Design review of a nanobody against a Bacteroidota rhodanese domain-containing protein

The starting design is a 125-residue nanobody that sits against a rhodanese domain-containing protein from Bacteroidota, mainly through CDR2 and CDR3. Every structure and binding outcome described here is computed rather than measured.

Target sequence: MKKIFLLLLPYLFCSLGCTAQKAIRMKSVEAQNFIKNNKELVIIDVRTPEEFEEGHLKGAINIDVKKSDFEEQIAKLDTSKTYLVYCRSGRRSAGAVRIMHNKNFKSLYEISDGFMGWANKGLPVEK

Starting nanobody: QVQLQESGGGTVQPGGSLKLSCSAAPESFSSLRMMGWFRQAPGQEREFVAGIFWSIGLTYYADSVKGRFTISRDNAMNAVYLQMNSVKAEDTAVYYCAASLSNSLIVRPSYFDYWGQGTQVTVSS

Here is the predicted structure of the unmutated complex.
Amino acid sequence: MKKIFLLLLPYLFCSLGCTAQKAIRMKSVEAQNFIKNNKELVIIDVRTPEEFEEGHLKGAINIDVKKSDFEEQIAKLDTSKTYLVYCRSGRRSAGAVRIMHNKNFKSLYEISDGFMGWANKGLPVEK
Amino acid sequence: QVQLQESGGGTVQPGGSLKLSCSAAPESFSSLRMMGWFRQAPGQEREFVAGIFWSIGLTYYADSVKGRFTISRDNAMNAVYLQMNSVKAEDTAVYYCAASLSNSLIVRPSYFDYWGQGTQVTVSS
Repeated sequence: MKKIFLLLLPYLFCSLGCTAQKAIRMKSVEAQNFIKNNKELVIIDVRTPEEFEEGHLKGAINIDVKKSDFEEQIAKLDTSKTYLVYCRSGRRSAGAVRIMHNKNFKSLYEISDGFMGWANKGLPVEK
Repeated sequence: QVQLQESGGGTVQPGGSLKLSCSAAPESFSSLRMMGWFRQAPGQEREFVAGIFWSIGLTYYADSVKGRFTISRDNAMNAVYLQMNSVKAEDTAVYYCAASLSNSLIVRPSYFDYWGQGTQVTVSS
């Protein structure tokens, strides 16, 4: 009973925290299906330009979250569109979606295992 | 070499509307990733106005023009437009069309590879 209750508490807090989290998270295979079913989706790669040029998701746009002007650049986008955000492993994209949420982006999704997960699953990459 | 050609500049009253156009030869558009509009008032640096990612049509705007200006593209005409509504005296400038080979979001003039000659927009009563 205590062990089950403790497990439910983390899941319950994660669920409530996920509602307060800044984006809906999914892994790479799920994200590929999401992209196929949502042709108006905007895919944001928040890695460096160098990482992007070496390979990225088809149709992705690069906005480097580590650049000092990231918030200024992201503020220029239409906040009503649906965005799918990723980085290499998930850490940088979590920061990016927090910023976008604070700027009233209405519909945010994140690839939780990043480009590493995408490439490891052999999913399509473009240069 | 990409050559961009602007048109549609002129004089407009405060609160009025004006539409700028930018075109290039069809072959030139195959390599372009982004296009945008910049402007330069006398004694000032060239500043970003609006941009569009060519392949997906995603638009972005400077805060000073958001809600008043609209950038758009016409794939059939290989053209980019800037619809200027509710113009103000501060919109008076030479407007430049620019294009980039990069799909990275950029707003600085030094990151754009190709430029038009510029077209004057004057907001006066």

Numbering runs sequentially along each chain, without an antibody scheme. In CDR2, Phe53 and Ile56 rest on target Ile61, while Leu58 lies against target Val42, Leu77 and Lys81. In CDR3, Asn103 and Leu105 form main-chain hydrogen bonds with target Asn62. Binder Phe48, Tyr60 and Val107 gather around Lys76 on a target helix.

The first variant is Leu105→Gly, which removes a side chain touching target Ile63, Gln73 and Leu77. Predicted binding strength seems lower than for the starting design, which remains the current lead. No reliable pose emerges. Glycine can still make backbone hydrogen bonds, so lost packing or added loop flexibility is the likelier cause.

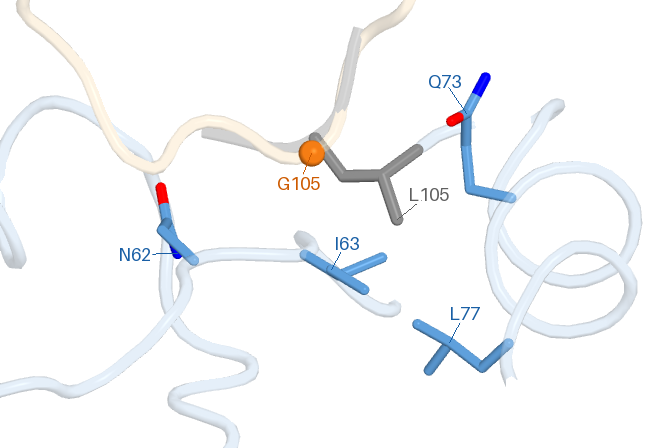
Leu105→Gly beside target Asn62, Ile63, Gln73 and Leu77, with the old side chain gray, the new residue orange and the target blue. In every panel, a dashed line is a polar contact in that particular model; the discussion ignores those that don't recur across predictions.

Ile56→Ala shortens a CDR2 side chain that leans on target Ile61. Given this mutation, predicted binding rises, and the variant becomes the current lead. Ala56 touches target Val42, and binder Ser55 now hydrogen-bonds to the backbone of target Gly59, although binder Ser104 loses its hydrogen bond to target Asn62. The smaller residue may let CDR2 settle closer.

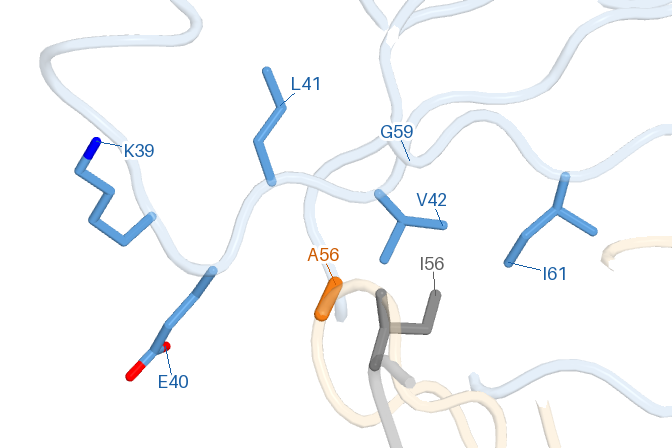
Ile56→Ala near target Val42, Gly59 and Ile61.

Leu58→Tyr puts an aromatic ring where leucine meets target Val42, Ile61, Leu77 and Lys81. The model suggests that this leaves affinity far lower than before, and Leu58 stays. The nanobody cannot be placed with confidence, perhaps because this largely nonpolar site has no room for the ring and its hydroxyl.

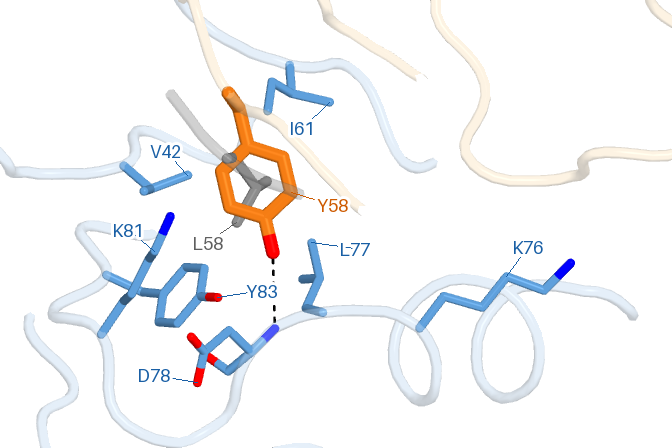
Leu58→Tyr among target Val42, Ile61, Leu77, Lys81 and Tyr83.

Leu58→Met offers the same target residues a flexible, unbranched side chain. In this variant, the binder's predicted hold on the target is weaker, so leucine is kept. There is no dependable pose to inspect. Since methionine is also hydrophobic, the site probably cares about shape as well.

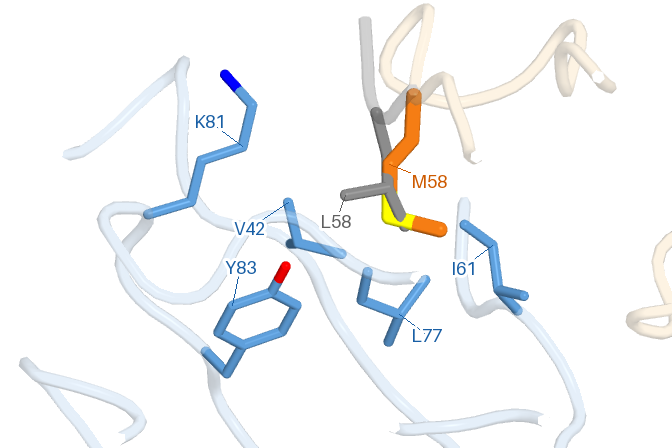
Leu58→Met among target Val42, Ile61, Leu77 and Lys81.

The next variant combines Arg33→Phe, Phe53→Ser and Leu58→Phe. Arg33 in CDR1 has no steady target contact, Phe53 touches target Ile61, and Leu58 occupies the site beside it. Computed binding strength seems far lower than for the current lead, and none is kept. The binding geometry is unresolved. Losing one ring and crowding in another could both hurt, but the effects cannot be separated.

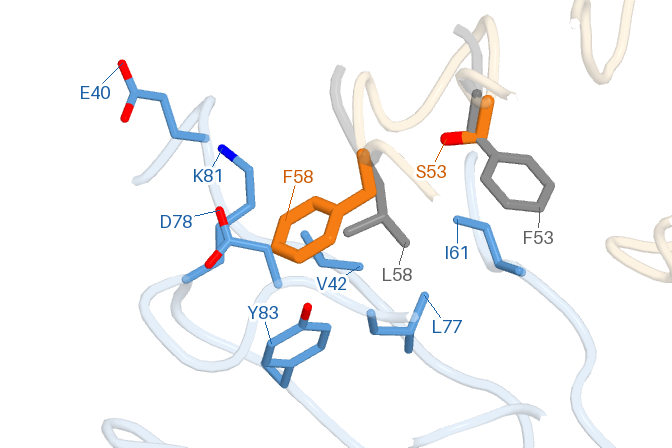
Leu58→Phe and Phe53→Ser, laid onto the earlier design's pose, near target Val42, Ile61 and Leu77.

Ala56→Asp introduces a charge where alanine touches target Val42. With this mutation, predicted binding drops sharply, and Ala56 stays. No convincing complex forms in the model. A carboxylate would plausibly be costly to bury against valine, and nearby target Glu40 may repel it.

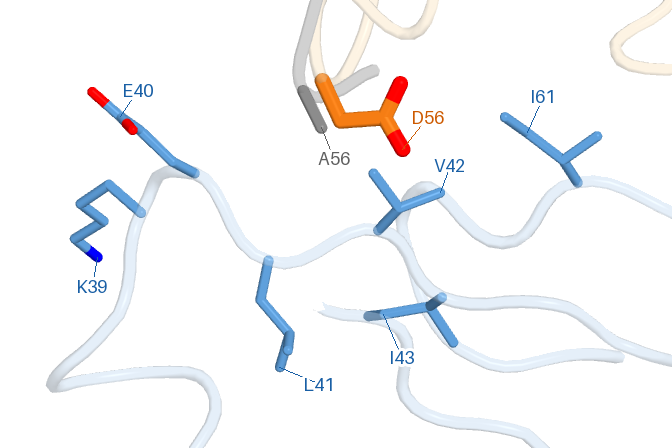
Ala56→Asp, laid onto the earlier design's pose, near target Glu40, Val42 and Ile61.

Phe53→Val replaces the ring resting on target Ile61 with a smaller hydrophobic group. The model suggests that affinity ends up much lower than before, so Phe53 is retained. The nanobody's position becomes uncertain, and valine may simply be too short to cover that isoleucine.

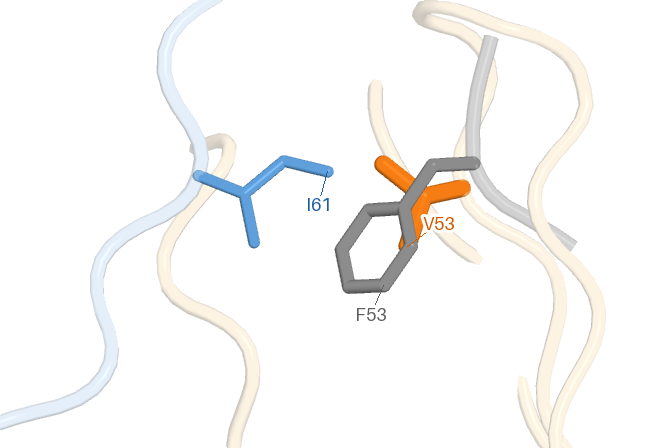
Phe53→Val beside target Ile61.

Val107→Lys changes a CDR3 residue lying against target Lys76. Here the binder's computed hold is far weaker, and the mutation is dropped. The prediction settles on no clear arrangement. Placing a long, positive side chain beside another lysine is the likely problem.

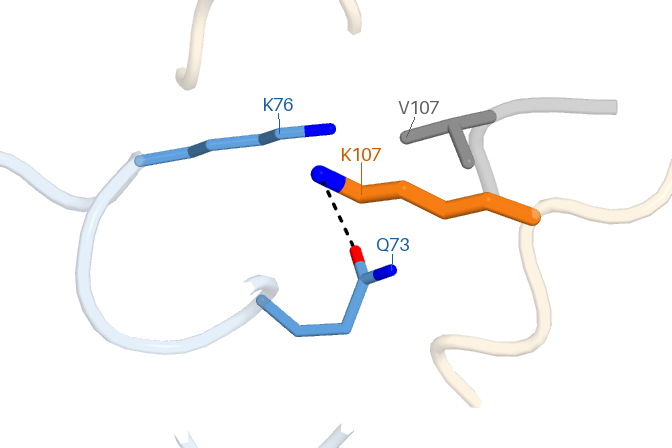
Val107→Lys beside target Gln73 and Lys76.

Arg33→Leu comes paired with Ser55→Ala. Arg33 has no lasting partner on the target, whereas Ser55 touches target Gly59 and hydrogen-bonds to its backbone. Predicted binding strength seems far below that of the current lead, which stands. No trustworthy pose results. Losing the serine hydroxyl could explain this, but Arg33 might also support the binder's own loops.

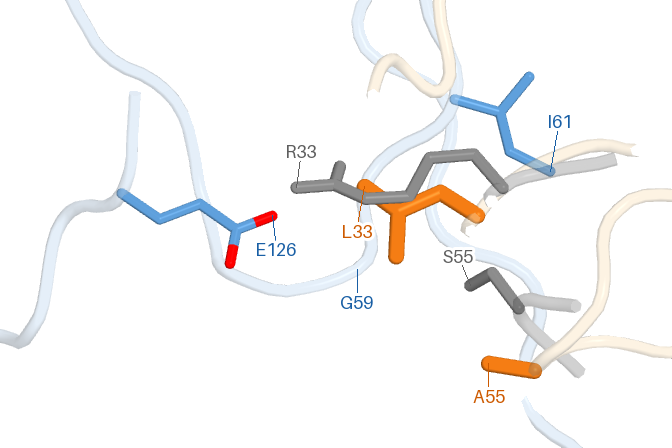
Ser55→Ala and Arg33→Leu with target Gly59, Ile61 and Glu126.

Ser104→Val and Leu105→Phe alter neighbours in CDR3. Ser104 only grazes target Asn62, while Leu105 bonds to that residue's backbone and touches target Ile63 and Gln73. Given both mutations, predicted binding rises, and both enter the current lead. Val104 meets target Phe52, and Phe105 keeps leucine's contacts while also reaching target Lys76 and Leu77. Broader nonpolar contact probably helps, though neither mutation can be credited alone.

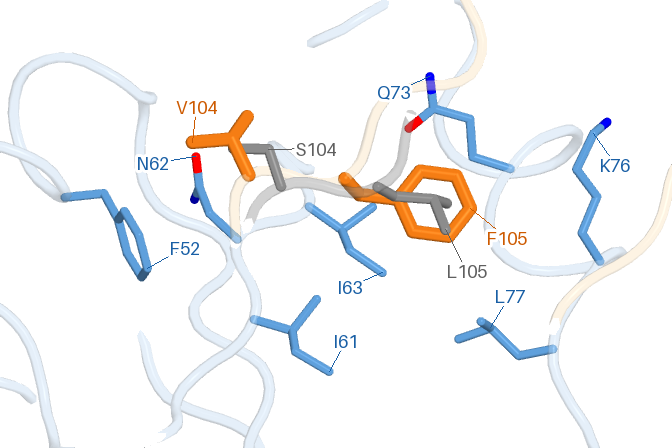
Ser104→Val and Leu105→Phe near target Phe52, Asn62, Ile63, Gln73 and Leu77.

Leu58→Phe now appears on its own, at the position touching target Val42, Ile61, Leu77 and Lys81. The model suggests that it leaves affinity far lower than before, and leucine stays. The complex is poorly defined. Phenylalanine lacks tyrosine's hydroxyl, so the bulk of the ring looks like their shared problem.

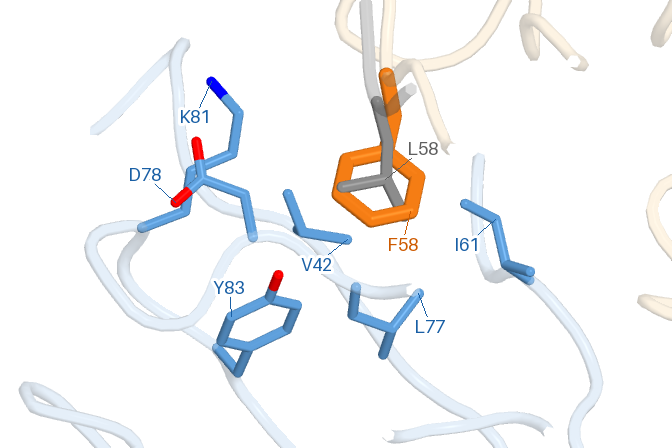
Leu58→Phe among target Val42, Ile61, Leu77 and Lys81.

Val107→Thr exchanges a methyl for a hydroxyl in the residue touching target Lys76. In this variant, the binder's predicted hold is stronger, and Thr107 joins the current lead. Threonine touches the same lysine, so the contacts do not explain the gain. A similarly shaped but more polar residue may suit the charged surroundings.

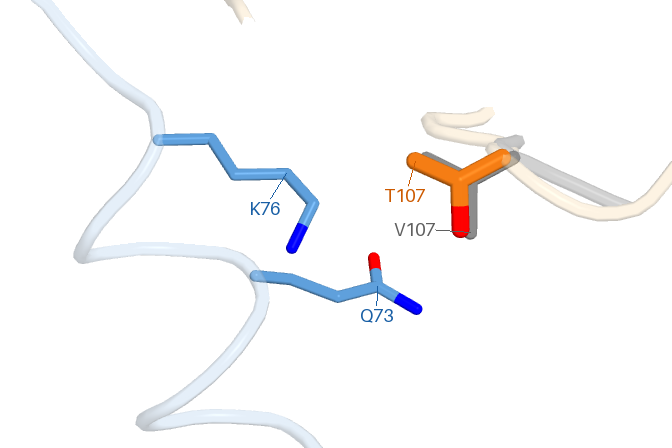
Val107→Thr beside target Gln73 and Lys76.

Phe105→Met, Ile106→Thr and Arg108→Lys come together. In the current lead, Phe105 bonds to the backbone of target Asn62 and touches target Ile63, Gln73 and Leu77, while the other two make no steady contact. Computed binding strength seems higher, and all three are carried forward. Met105 keeps those contacts and also meets target Lys76, Thr106 brushes target Gln73, and Lys108 has no consistent partner. Binder Asn103 and Val104 gain packing against target Ile61 and Asn62 respectively, while binder Phe48 leaves target Lys76. CDR3 may seat better overall, but no single mutation is isolated.

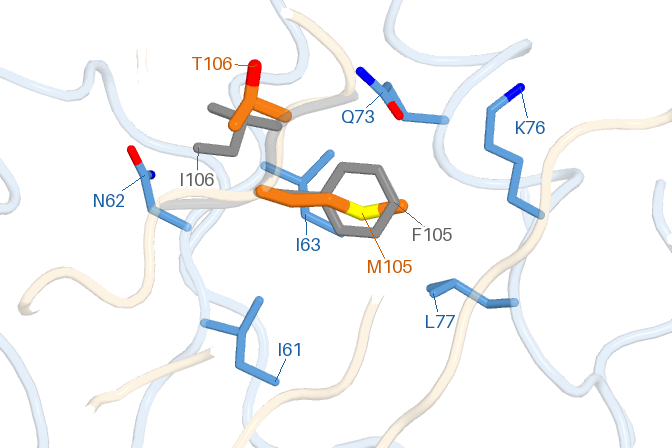
Phe105→Met and Ile106→Thr near target Asn62, Ile63, Gln73, Lys76 and Leu77.

Another variant carries Phe53→Val, Val104→Ser and Thr106→Arg. Phe53 covers target Ile61, Val104 touches target Phe52 and Asn62, and Thr106 skims target Gln73. With these mutations, predicted binding drops steeply, and the current lead is unchanged. The model finds no secure placement. Phe53→Val was already very damaging alone and may be enough to explain this, leaving the other effects unknown.

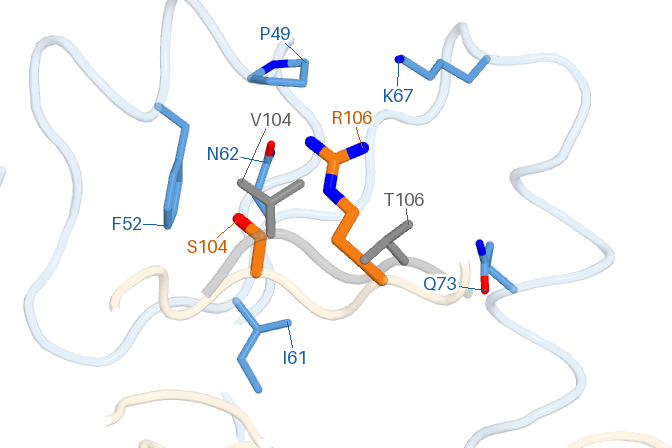
Val104→Ser and Thr106→Arg, laid onto the earlier design's pose, near target Phe52, Asn62 and Gln73.

Ala56→Lys and Met105→Gly affect both loops. Ala56 touches target Val42, and Met105 spans target Ile63, Gln73, Lys76 and Leu77. The model suggests that the pair leaves affinity lower than before, and neither is adopted. Lys56 lies along target Lys39 and Glu40, hydrogen-bonding to the former's backbone, while Gly105 retains only the main-chain bond to target Asn62. Binder Thr106 gains contact with target Ile63 and Gln73, but binder Leu58 loses target Val42 and Ile61. The new contacts apparently do not repay the lost hydrophobic packing.

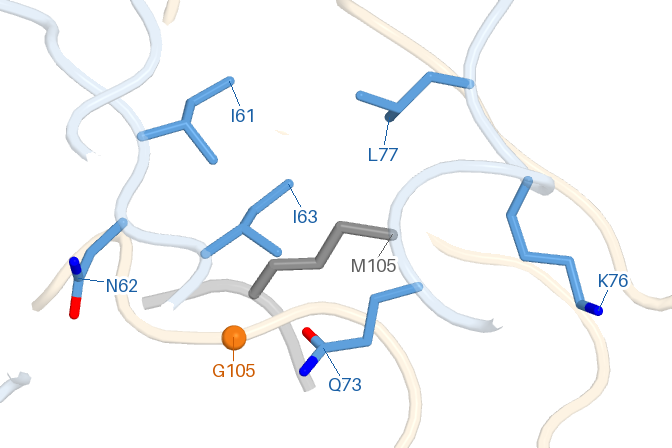
Met105→Gly beside target Asn62, Ile63, Gln73, Lys76 and Leu77.

Ala56→Gly, Tyr60→Leu and Asn103→Arg are tried together. Ala56 touches target Val42 and Tyr60 target Lys76, while Asn103 lies against target Phe52 and Ile61 and bonds to the target backbone at Ala60 and Asn62. In this variant, the binder's modelled hold is much weaker, and the current lead stays. Gly56 only grazes target Lys81, and Leu60 still touches target Lys76. Arg103 forms a salt bridge with target Glu126 but gives up target Ala60 and Ile61. Those losses, along with the lost Val42 contact, may outweigh the charge pair, though each mutation's share is unknown.

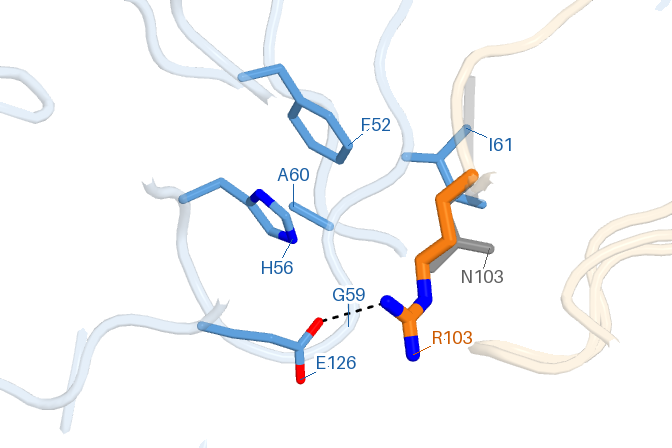
Asn103→Arg near target Phe52, Gly59, Ala60, Ile61 and Glu126.

The best design overall carries Ile56→Ala, Ser104→Val, Leu105→Met, Ile106→Thr, Val107→Thr and Arg108→Lys. It is predicted to bind far better than the starting nanobody, with a confidently modelled interface.

Final nanobody: QVQLQESGGGTVQPGGSLKLSCSAAPESFSSLRMMGWFRQAPGQEREFVAGIFWSAGLTYYADSVKGRFTISRDNAMNAVYLQMNSVKAEDTAVYYCAASLSNVMTTKPSYFDYWGQGTQVTVSS

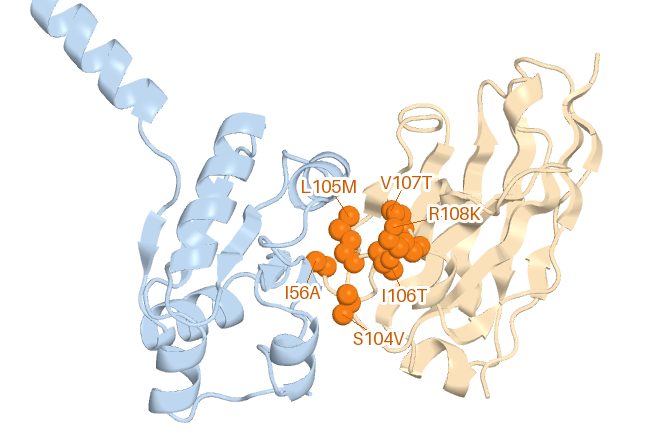
The whole final complex, with the target pale blue, the binder pale orange and side chains that differ from the start as orange spheres.

The predictions favor a binder that pairs with the target backbone around Asn62 and surrounds it with closely fitted nonpolar side chains. In CDR3, that means Asn103 bonding to target Ala60 and Asn62, Val104 against target Phe52, and a substantial hydrophobic residue such as methionine at 105, though these particular choices rest largely on combined mutations. Beside target Lys76, where binder Tyr60 also rests, position 107 does best with small, neutral threonine. In CDR2, they favor Phe53 over target Ile61, Ser55 bonding to target Gly59, a small alanine at 56, and leucine at 58, where every replacement tried lowers predicted binding.

The changes to avoid in the binder, on the same computed evidence, are aromatic rings or methionine at 58, shrinking 53 to valine, aspartate at 56, glycine at 105 and lysine at 107. New polar contacts at the edge of the site are not expected to help when they come at the cost of this central packing.